The target is a DUF3224 domain-containing protein from Streptomyces, possibly just one domain of it: MASASRTTTAAFTGVSWDEKDVSGSAPGPRLARASVVNDYTGGIEAKGAACAYTLTYVTEVSGVFSGMERLDGSLDGRPGTFVVHQDGSFDEEGVIRCTFTVVPGSGTDGLAGLTGKGGYEVRPGEQRVEVTFTYELD

The starting design is an 80-residue minibinder: MKLIKEELVAKNGSIKEIVLAILKALRKYNKGKAEIRATFKDGSERSIIVELGEDRSHGFELRMFLAGNNVVEVRVFIFD

Predicted structure:
Amino acid sequence: MASASRTTTAAFTGVSWDEKDVSGSAPGPRLARASVVNDYTGGIEAKGAACAYTLTYVTEVSGVFSGMERLDGSLDGRPGTFVVHQDGSFDEEGVIRCTFTVVPGSGTDGLAGLTGKGGYEVRPGEQRVEVTFTYELD
Amino acid sequence: MKLIKEELVAKNGSIKEIVLAILKALRKYNKGKAEIRATFKDGSERSIIVELGEDRSHGFELRMFLAGNNVVEVRVFIFD
């Protein structure tokens, strides 16, 4: 059952963050990993979403990251799970940018066949971070 | 946890300046924990706890912790 593309928004809040250097050390350029847990509300509802990042610090305050996050809950009221592949950056001006894509085949239950893309951008001084997600269900 | 140091590390400033100031304070310690407490322009206050160590960078965590807000003040509390 193909359906039209839909767009929703959500917000997330960090629950836990465990980050450790993998190669190299601060303050120099280095590779690190982080195990993160987030809660999502809004169009995406998911408690305890597990996220794993690999990141490179280019400076102490800037770099790039890539990761996977498994969301278990619902998407616009449809129950299920799915995984997103994230890519992003954090720069010296304080801007964080992230885009993500649903890992093909990762959707379960009401989210079987889910495809989609999304992202967020956070600038210094902004009070709110919204994730925008545009998706299709087959 | 036993508090061994409390330090005002930043008062206003760019995100870069604030994160660097926090990292400078944390870098003095190779074990234990720290609470990083931020006060924001809207009057709200949030904190996180981090593990201290030579293999701990914290930069991305701090950027996500401080994202989307104007930071007015940061205090660091070091625990044994």
């Amino acid at each position: 059952m193909a359906s039209a593309s839909r767009t929703t928004t959500a917000a997330f809040t960090g629950v836990s963050w465990d980050e450790k250097d993998v190669s190299g050390s601060a303050p120099g350029p280095r590779l690190a990993r982080a195990s993160v847990v987030n809660d999502y509300t809004g169009g995406i509802e998911a408690k305890g979403a597990a996220c794993a990042y690999t990141l490179t610090y280019v400076t102490e305050v800037s770099g790039v990251f890539s990761g996977m996050e498994r969301l278990d809950g619902s998407l616009d009221g449809r129950p299920g799970t799915f995984v997103v592949h994230q890519d992003g950056s954090f720069d010296e001006e304080g801007v964080i940018r992230c885009t993500f894509t649903v890992v093909p085949g990762s959707g379960t239950d009401g989210l079987a066949g889910l495809t989609g893309k999304g992202g967020y951008e956070v600038r210094p001084g902004e009070q709110r971070v919204e994730v925008t997600f545009t998706y299709e269900l087959d | 946890m036993k508090l061994i140091k409390e330090e005002l590390v930043a008062k206003n400033g760019s995100i870069k300046e604030i994160v660097l100031a926090i990292l400078k304070a944390l870098r003095k310690y190779n074990k234990g924990k720290a609470e990083i407490r931020a006060t924001f322009k809207d009057g709200s206050e949030r904190s996180i706890i981090v593990e201290l160590g030579e293999d701990r960078s914290h930069g991305f965590e701090l950027r996500m912790f401080l994202a989307g807000n104007n930071v007015v003040e940061v205090r660091v509390f070091i625990f044994d």

The site lies across the target's strands, where F12, W17, Y53, L55, Y57, F65, F90 and I96 form a largely aromatic, hydrophobic surface. The binder's second helix rests here, while its first helix meets the target loops carrying E60, V61 and E92. Binder loops reach target D18 to D21 and the target loop around E126 and Q127. All structures and binding changes described here are computed predictions, unconfirmed by measurement.

## Mutant 1: F79Y

F79Y is predicted to make binding about the same. Binder position 79, on the fourth strand, has no lasting contact with the target as either residue, so the added hydroxyl appears to have no partner there. The starting design remains the current lead.

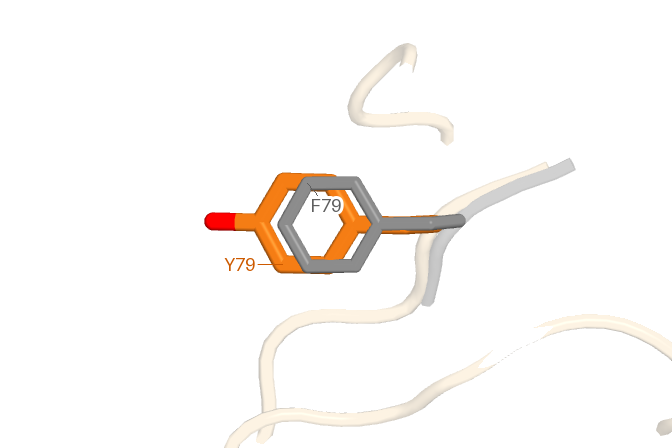
Binder mutation F79Y, with the old side chain gray and the new one orange; target residues, blue in close-ups, are too distant to appear here. Each close-up shows one of several predicted models, with close polar atoms joined by dashes; the description keeps to bonds found in a majority of the models.

## Mutant 2: G68K

Modelled against the target, G68K shows a large loss in affinity. Binder G68 sits in a loop whose backbone hydrogen-bonds to that of target Q127. Lysine keeps this bond and adds contact with target V129, but binder R56 and E61 lose their hydrogen bonds to target E19, and binder R63 leaves target F90. Making room for a side chain here may shift the binder across the site.

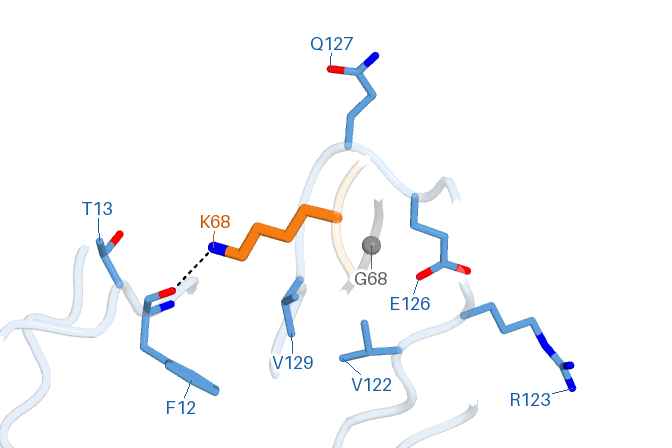
G68K beside target V122, E126, Q127 and V129.

## Mutant 3: M64W

In the M64W mutant, predicted binding is weaker than in the current lead. Binder M64, on the second helix, nestles against target F12, W17 and I96. Tryptophan exchanges the W17 contact for one with target V129, and binder G68 and N69 lose their backbone bonds to target Q127 and E126. The rigid ring is probably too bulky for a space that flexible methionine fits.

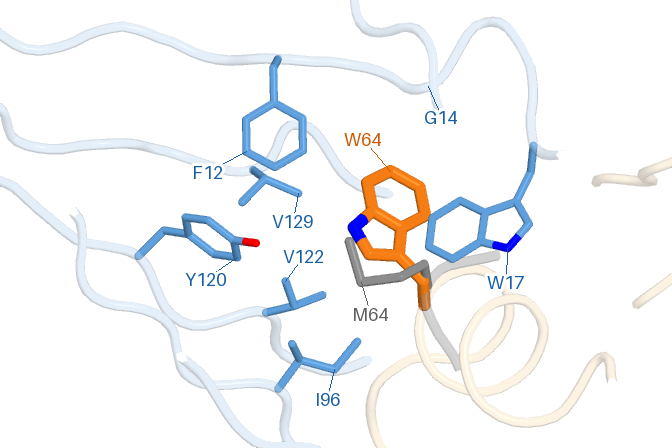
M64W among target F12, W17, I96 and V129.

## Mutant 4: K16H

With K16H in place, the binder is expected to bind far worse. Binder K16, on the first helix, lies against target V61 and E92 and forms a salt bridge with the latter. Histidine is shorter and mostly uncharged, so it plausibly cannot maintain that pairing. The mutant cannot be placed reliably on the target, leaving its contacts unknown.

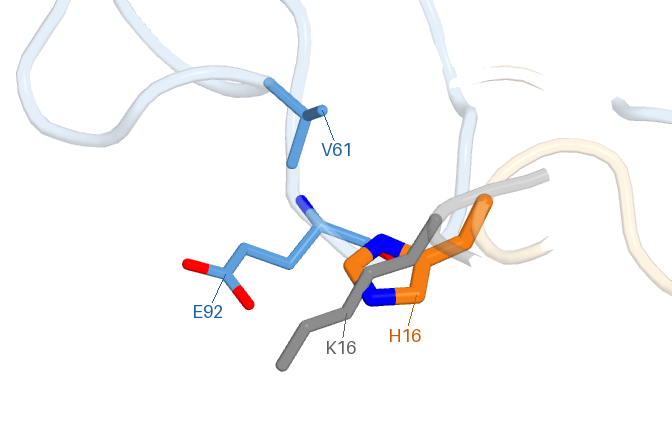
K16H with target V61 and E92.

## Mutant 5: D42H

D42H makes little difference to predicted binding. Binder D42, in a loop, only grazes target Q127, whereas histidine rests against it and forms a hydrogen bond. Meanwhile, backbone bonds disappear between binder E61 and target E19, and between binder G68 and target Q127. Gains and losses may cancel, and the mutation is not kept.

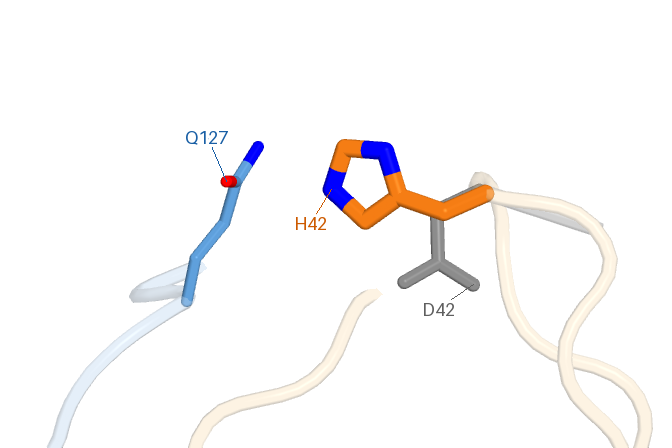
D42H next to target Q127.

## Mutant 6: F60G

For F60G, the computed result is a large loss in affinity. Binder F60 projects from the second helix into a pocket of target W17, Y53, L55, Y57, F65 and F90, a natural home for an aromatic ring. Glycine offers nothing to fill it and also tends to destabilize helices. Either effect could contribute, but no dependable bound arrangement emerges to inspect.

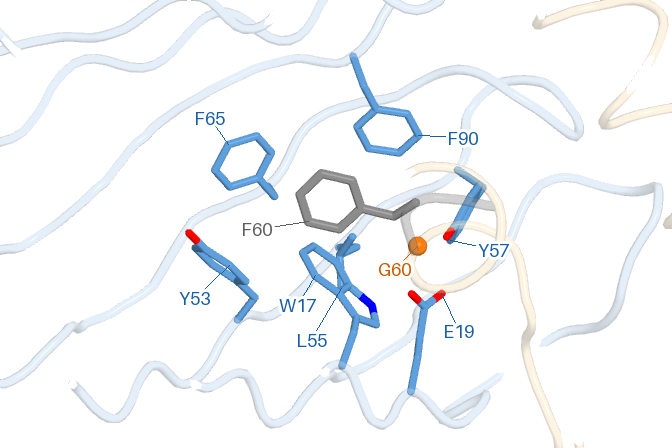
F60G among target W17, Y53, L55, Y57, F65 and F90.

## Mutant 7: N70L

In the N70L mutant, modelled binding is stronger than in the current lead. Binder N70, in a loop, only brushes target P124 and G125. Leucine settles against G125, and new hydrogen bonds join binder R63 to the backbone of target V95, and binder G68 to that of target E126. A nonpolar side chain may seat these loops together more snugly. N70L is carried forward.

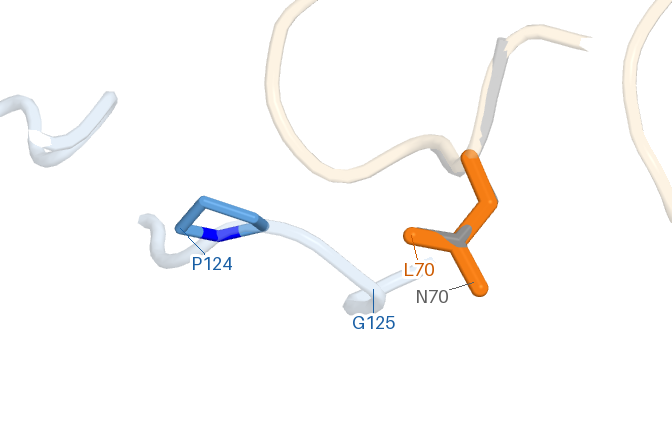
N70L beside target P124 and G125.

## Mutant 8: R63K

With R63K added, the binder is predicted to bind much worse. Binder R63, on the second helix, hydrogen-bonds to the target backbone at V61, D91, G94 and V95 and presses against target F90 and G94. Lysine preserves the charge and the bonds to V61 and D91, but loses the other hydrogen bonds and the F90 contact. Positive charge alone seems insufficient; arginine's flat end group may matter for its shape.

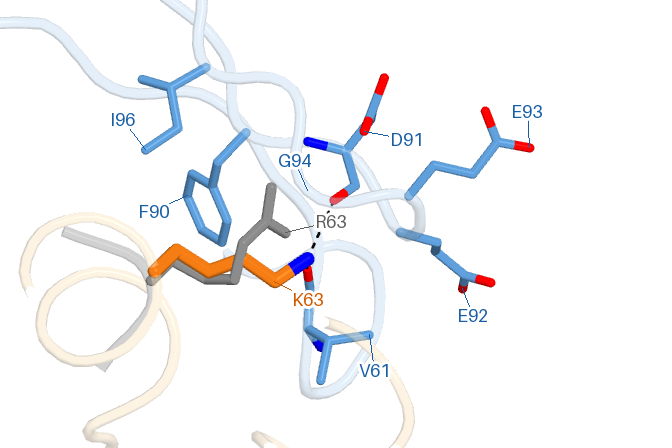
R63K with target V61, F90, D91 and G94.

## Mutant 9: M64L

M64L makes predicted binding much weaker. Leucine still touches target F12 and I96 but misses W17. Binder F60 also loses its packing with target Y57, and binder R63 its packing with target F90. Both replacements for binder M64 give up target W17, suggesting that methionine's long, unbranched chain spans this surface in a way that hydrophobicity alone does not ensure.

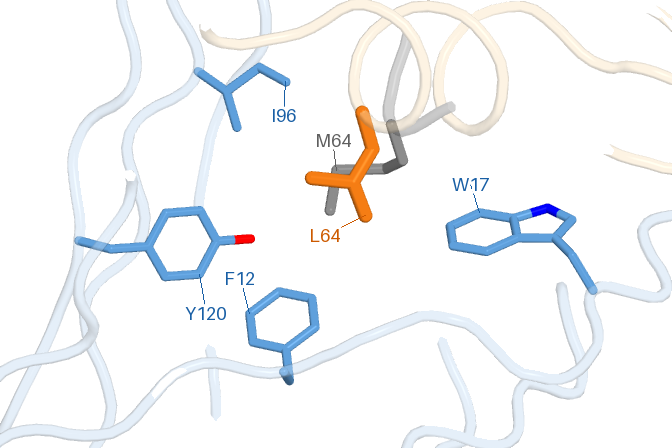
M64L among target F12, W17, I96 and Y120.

## Mutant 10: E61Q

Modelled against the target, E61Q shows a gain in affinity. Binder E61, on the second helix, leans on target W17 but puts a negative charge near target E19. Glutamine, similar in size but neutral, retains the W17 contact. Relief from repulsion probably outweighs the loss of a backbone hydrogen bond to E19. The current lead now carries E61Q/N70L.

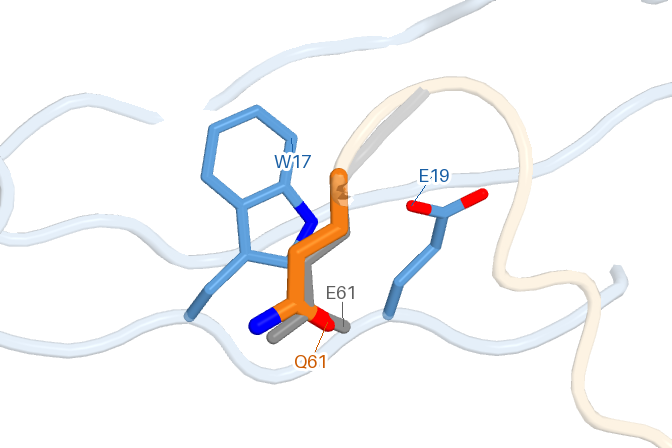
E61Q beside target W17 and E19.

## Mutant 11: F60G on the current lead

With F60G in this background, predicted binding is weaker than in the current lead. This time the binder can be placed: G60 makes backbone hydrogen bonds to target E19 and Y57, and binder S57 shifts its contacts from target D21 and Y57 to E19. All the ring's packing is gone, and the new polar contacts apparently cannot replace it.

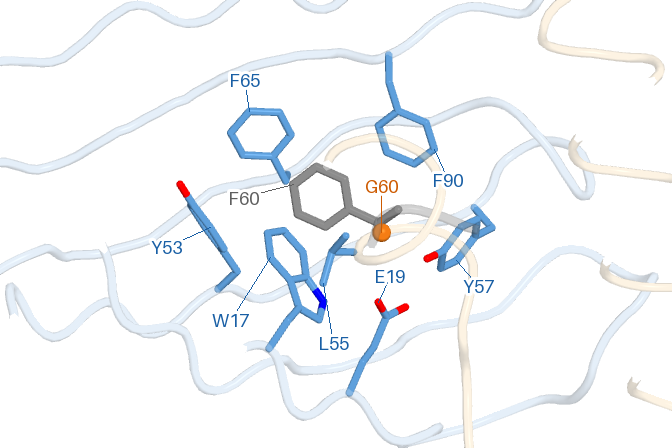
F60G with target W17, E19, Y53, L55, Y57, F65 and F90.

## Mutant 12: Q61G

With Q61G in place, the binder is expected to bind far worse. Glycine restores the backbone bond to target E19 but gives up this position's contact with target W17. Although binder I48 now touches W17, binder R63 loses its packing with target F90 and its hydrogen bonds to target G94 and V95. Position 61 seems to need a side chain, perhaps both to cover W17 and to steady the helix.

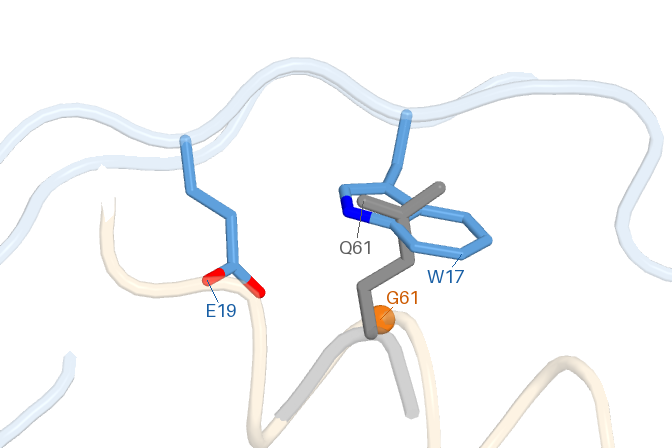
Q61G beside target W17 and E19.

## Mutant 13: R63H

R63H makes predicted binding stronger. Like lysine, histidine hydrogen-bonds to the backbone of target V61 and D91 while giving up the bonds to G94 and V95, so those losses alone cannot explain lysine's result. Unlike lysine, it stays against target F90, suggesting that a flat group suits this spot. Binder I15 also gains contact with target E93, and binder K16 a backbone bond with target E92. The current lead becomes E61Q/R63H/N70L.

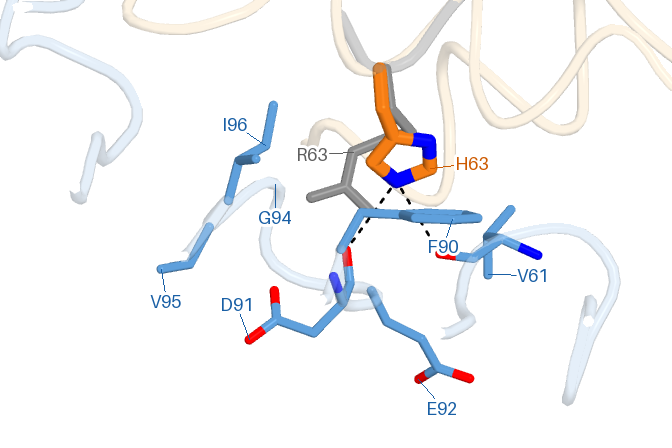
R63H with target V61, F90, D91, G94 and V95.

## Mutant 14: S44T

For S44T, computed affinity is essentially unchanged. Binder position 44, on the third strand, makes no persistent target contact with or without the extra methyl group. Binder I15 picks up contact with target P124 to no evident benefit, and the current lead stands.

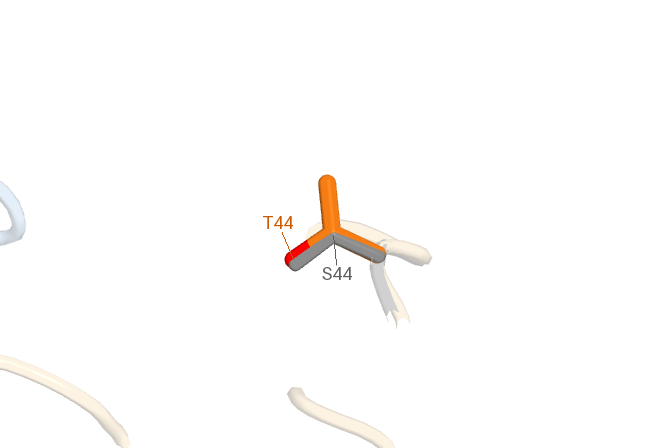
S44T, with no target residue near enough to be drawn.

## Mutant 15: G68S

In the G68S mutant, modelled binding is far weaker than in the current lead. Binder G68 by now bonds backbone to backbone with target G125, E126 and Q127. Serine only skims that loop, and binder L70 loses contact with target P124. Since both lysine and small serine fare badly, the position probably depends on the close approach or backbone angles that glycine allows.

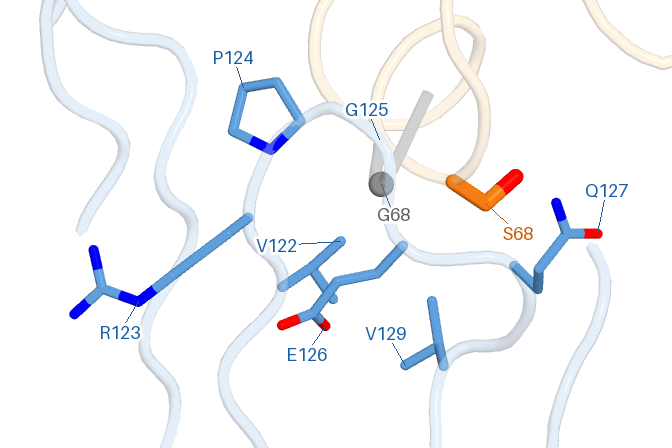
G68S beside target P124, G125, E126 and Q127.

## Mutant 16: I49L

With I49L in place, the binder is expected to bind about as well as before. Neither isomer at this position on the binder's third strand engages the target steadily, so moving the branch point likely leaves the interface alone. The mutation is not kept.

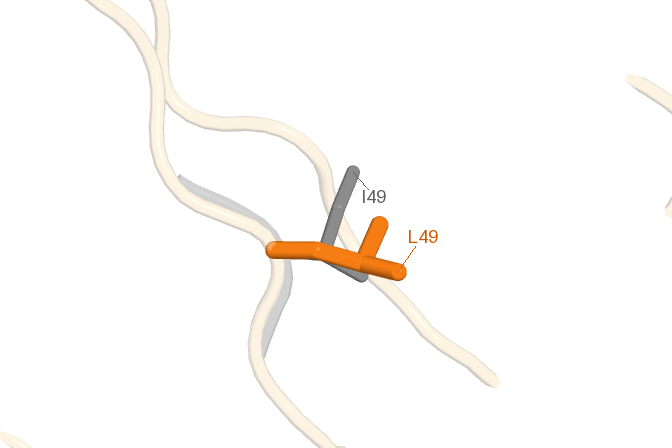
I49L, with no target residue close enough to appear.

## Mutant 17: D42W

D42W makes predicted binding weaker. Binder D42 lightly touches target Q127, while tryptophan finds no stable partner, and binder G68 loses its backbone bonds to target G125 and E126. The large ring may disturb that pairing indirectly, though the contacts do not show how. The current lead is unchanged.

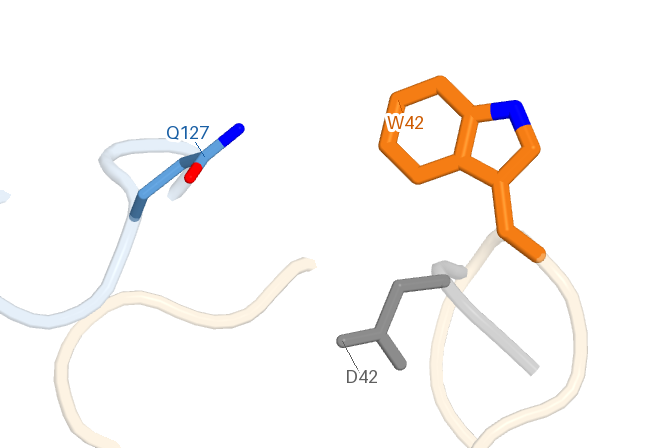
D42W near target Q127.

## What this target wants

The best design carries E61Q/R63H/N70L and is predicted to bind far better than the start, with a confidently modelled interface: MKLIKEELVAKNGSIKEIVLAILKALRKYNKGKAEIRATFKDGSERSIIVELGEDRSHGFQLHMFLAGNLVVEVRVFIFD

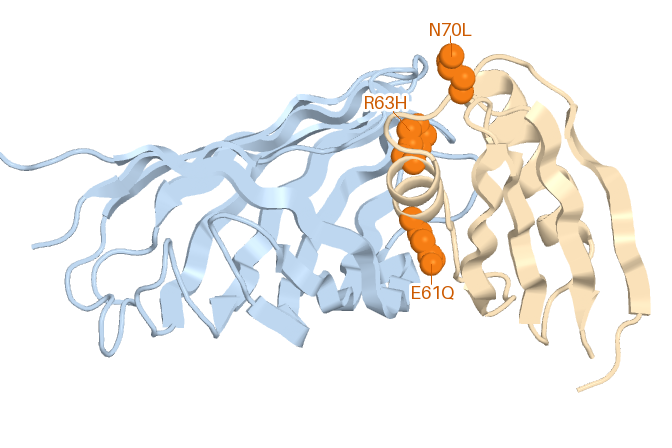
The final complex, with the target pale blue, the binder pale orange and the side chains of E61Q/R63H/N70L as orange spheres.

The predictions favor a binder whose second helix fits closely against the target's hydrophobic strands. That means an aromatic ring at binder position 60, a flexible methionine at 64, and a neutral side chain such as glutamine at 61 to cover target W17 without repelling target E19. At binder position 63, they favor a flat, hydrogen-bonding group that stays against target F90, with histidine the best of those tried.

Around that helix, they favor binder K16 paired with target E92, and binder G68 and L70 holding the target loop from P124 to Q127. The binder changes to avoid are glycine at 60 or 61, a side chain at 68, branched or bulky replacements at 64, lysine at 63, histidine at 16 and tryptophan at 42. Conservative swaps at binder positions 44, 49 and 79, which lack steady target contacts, bring no predicted benefit.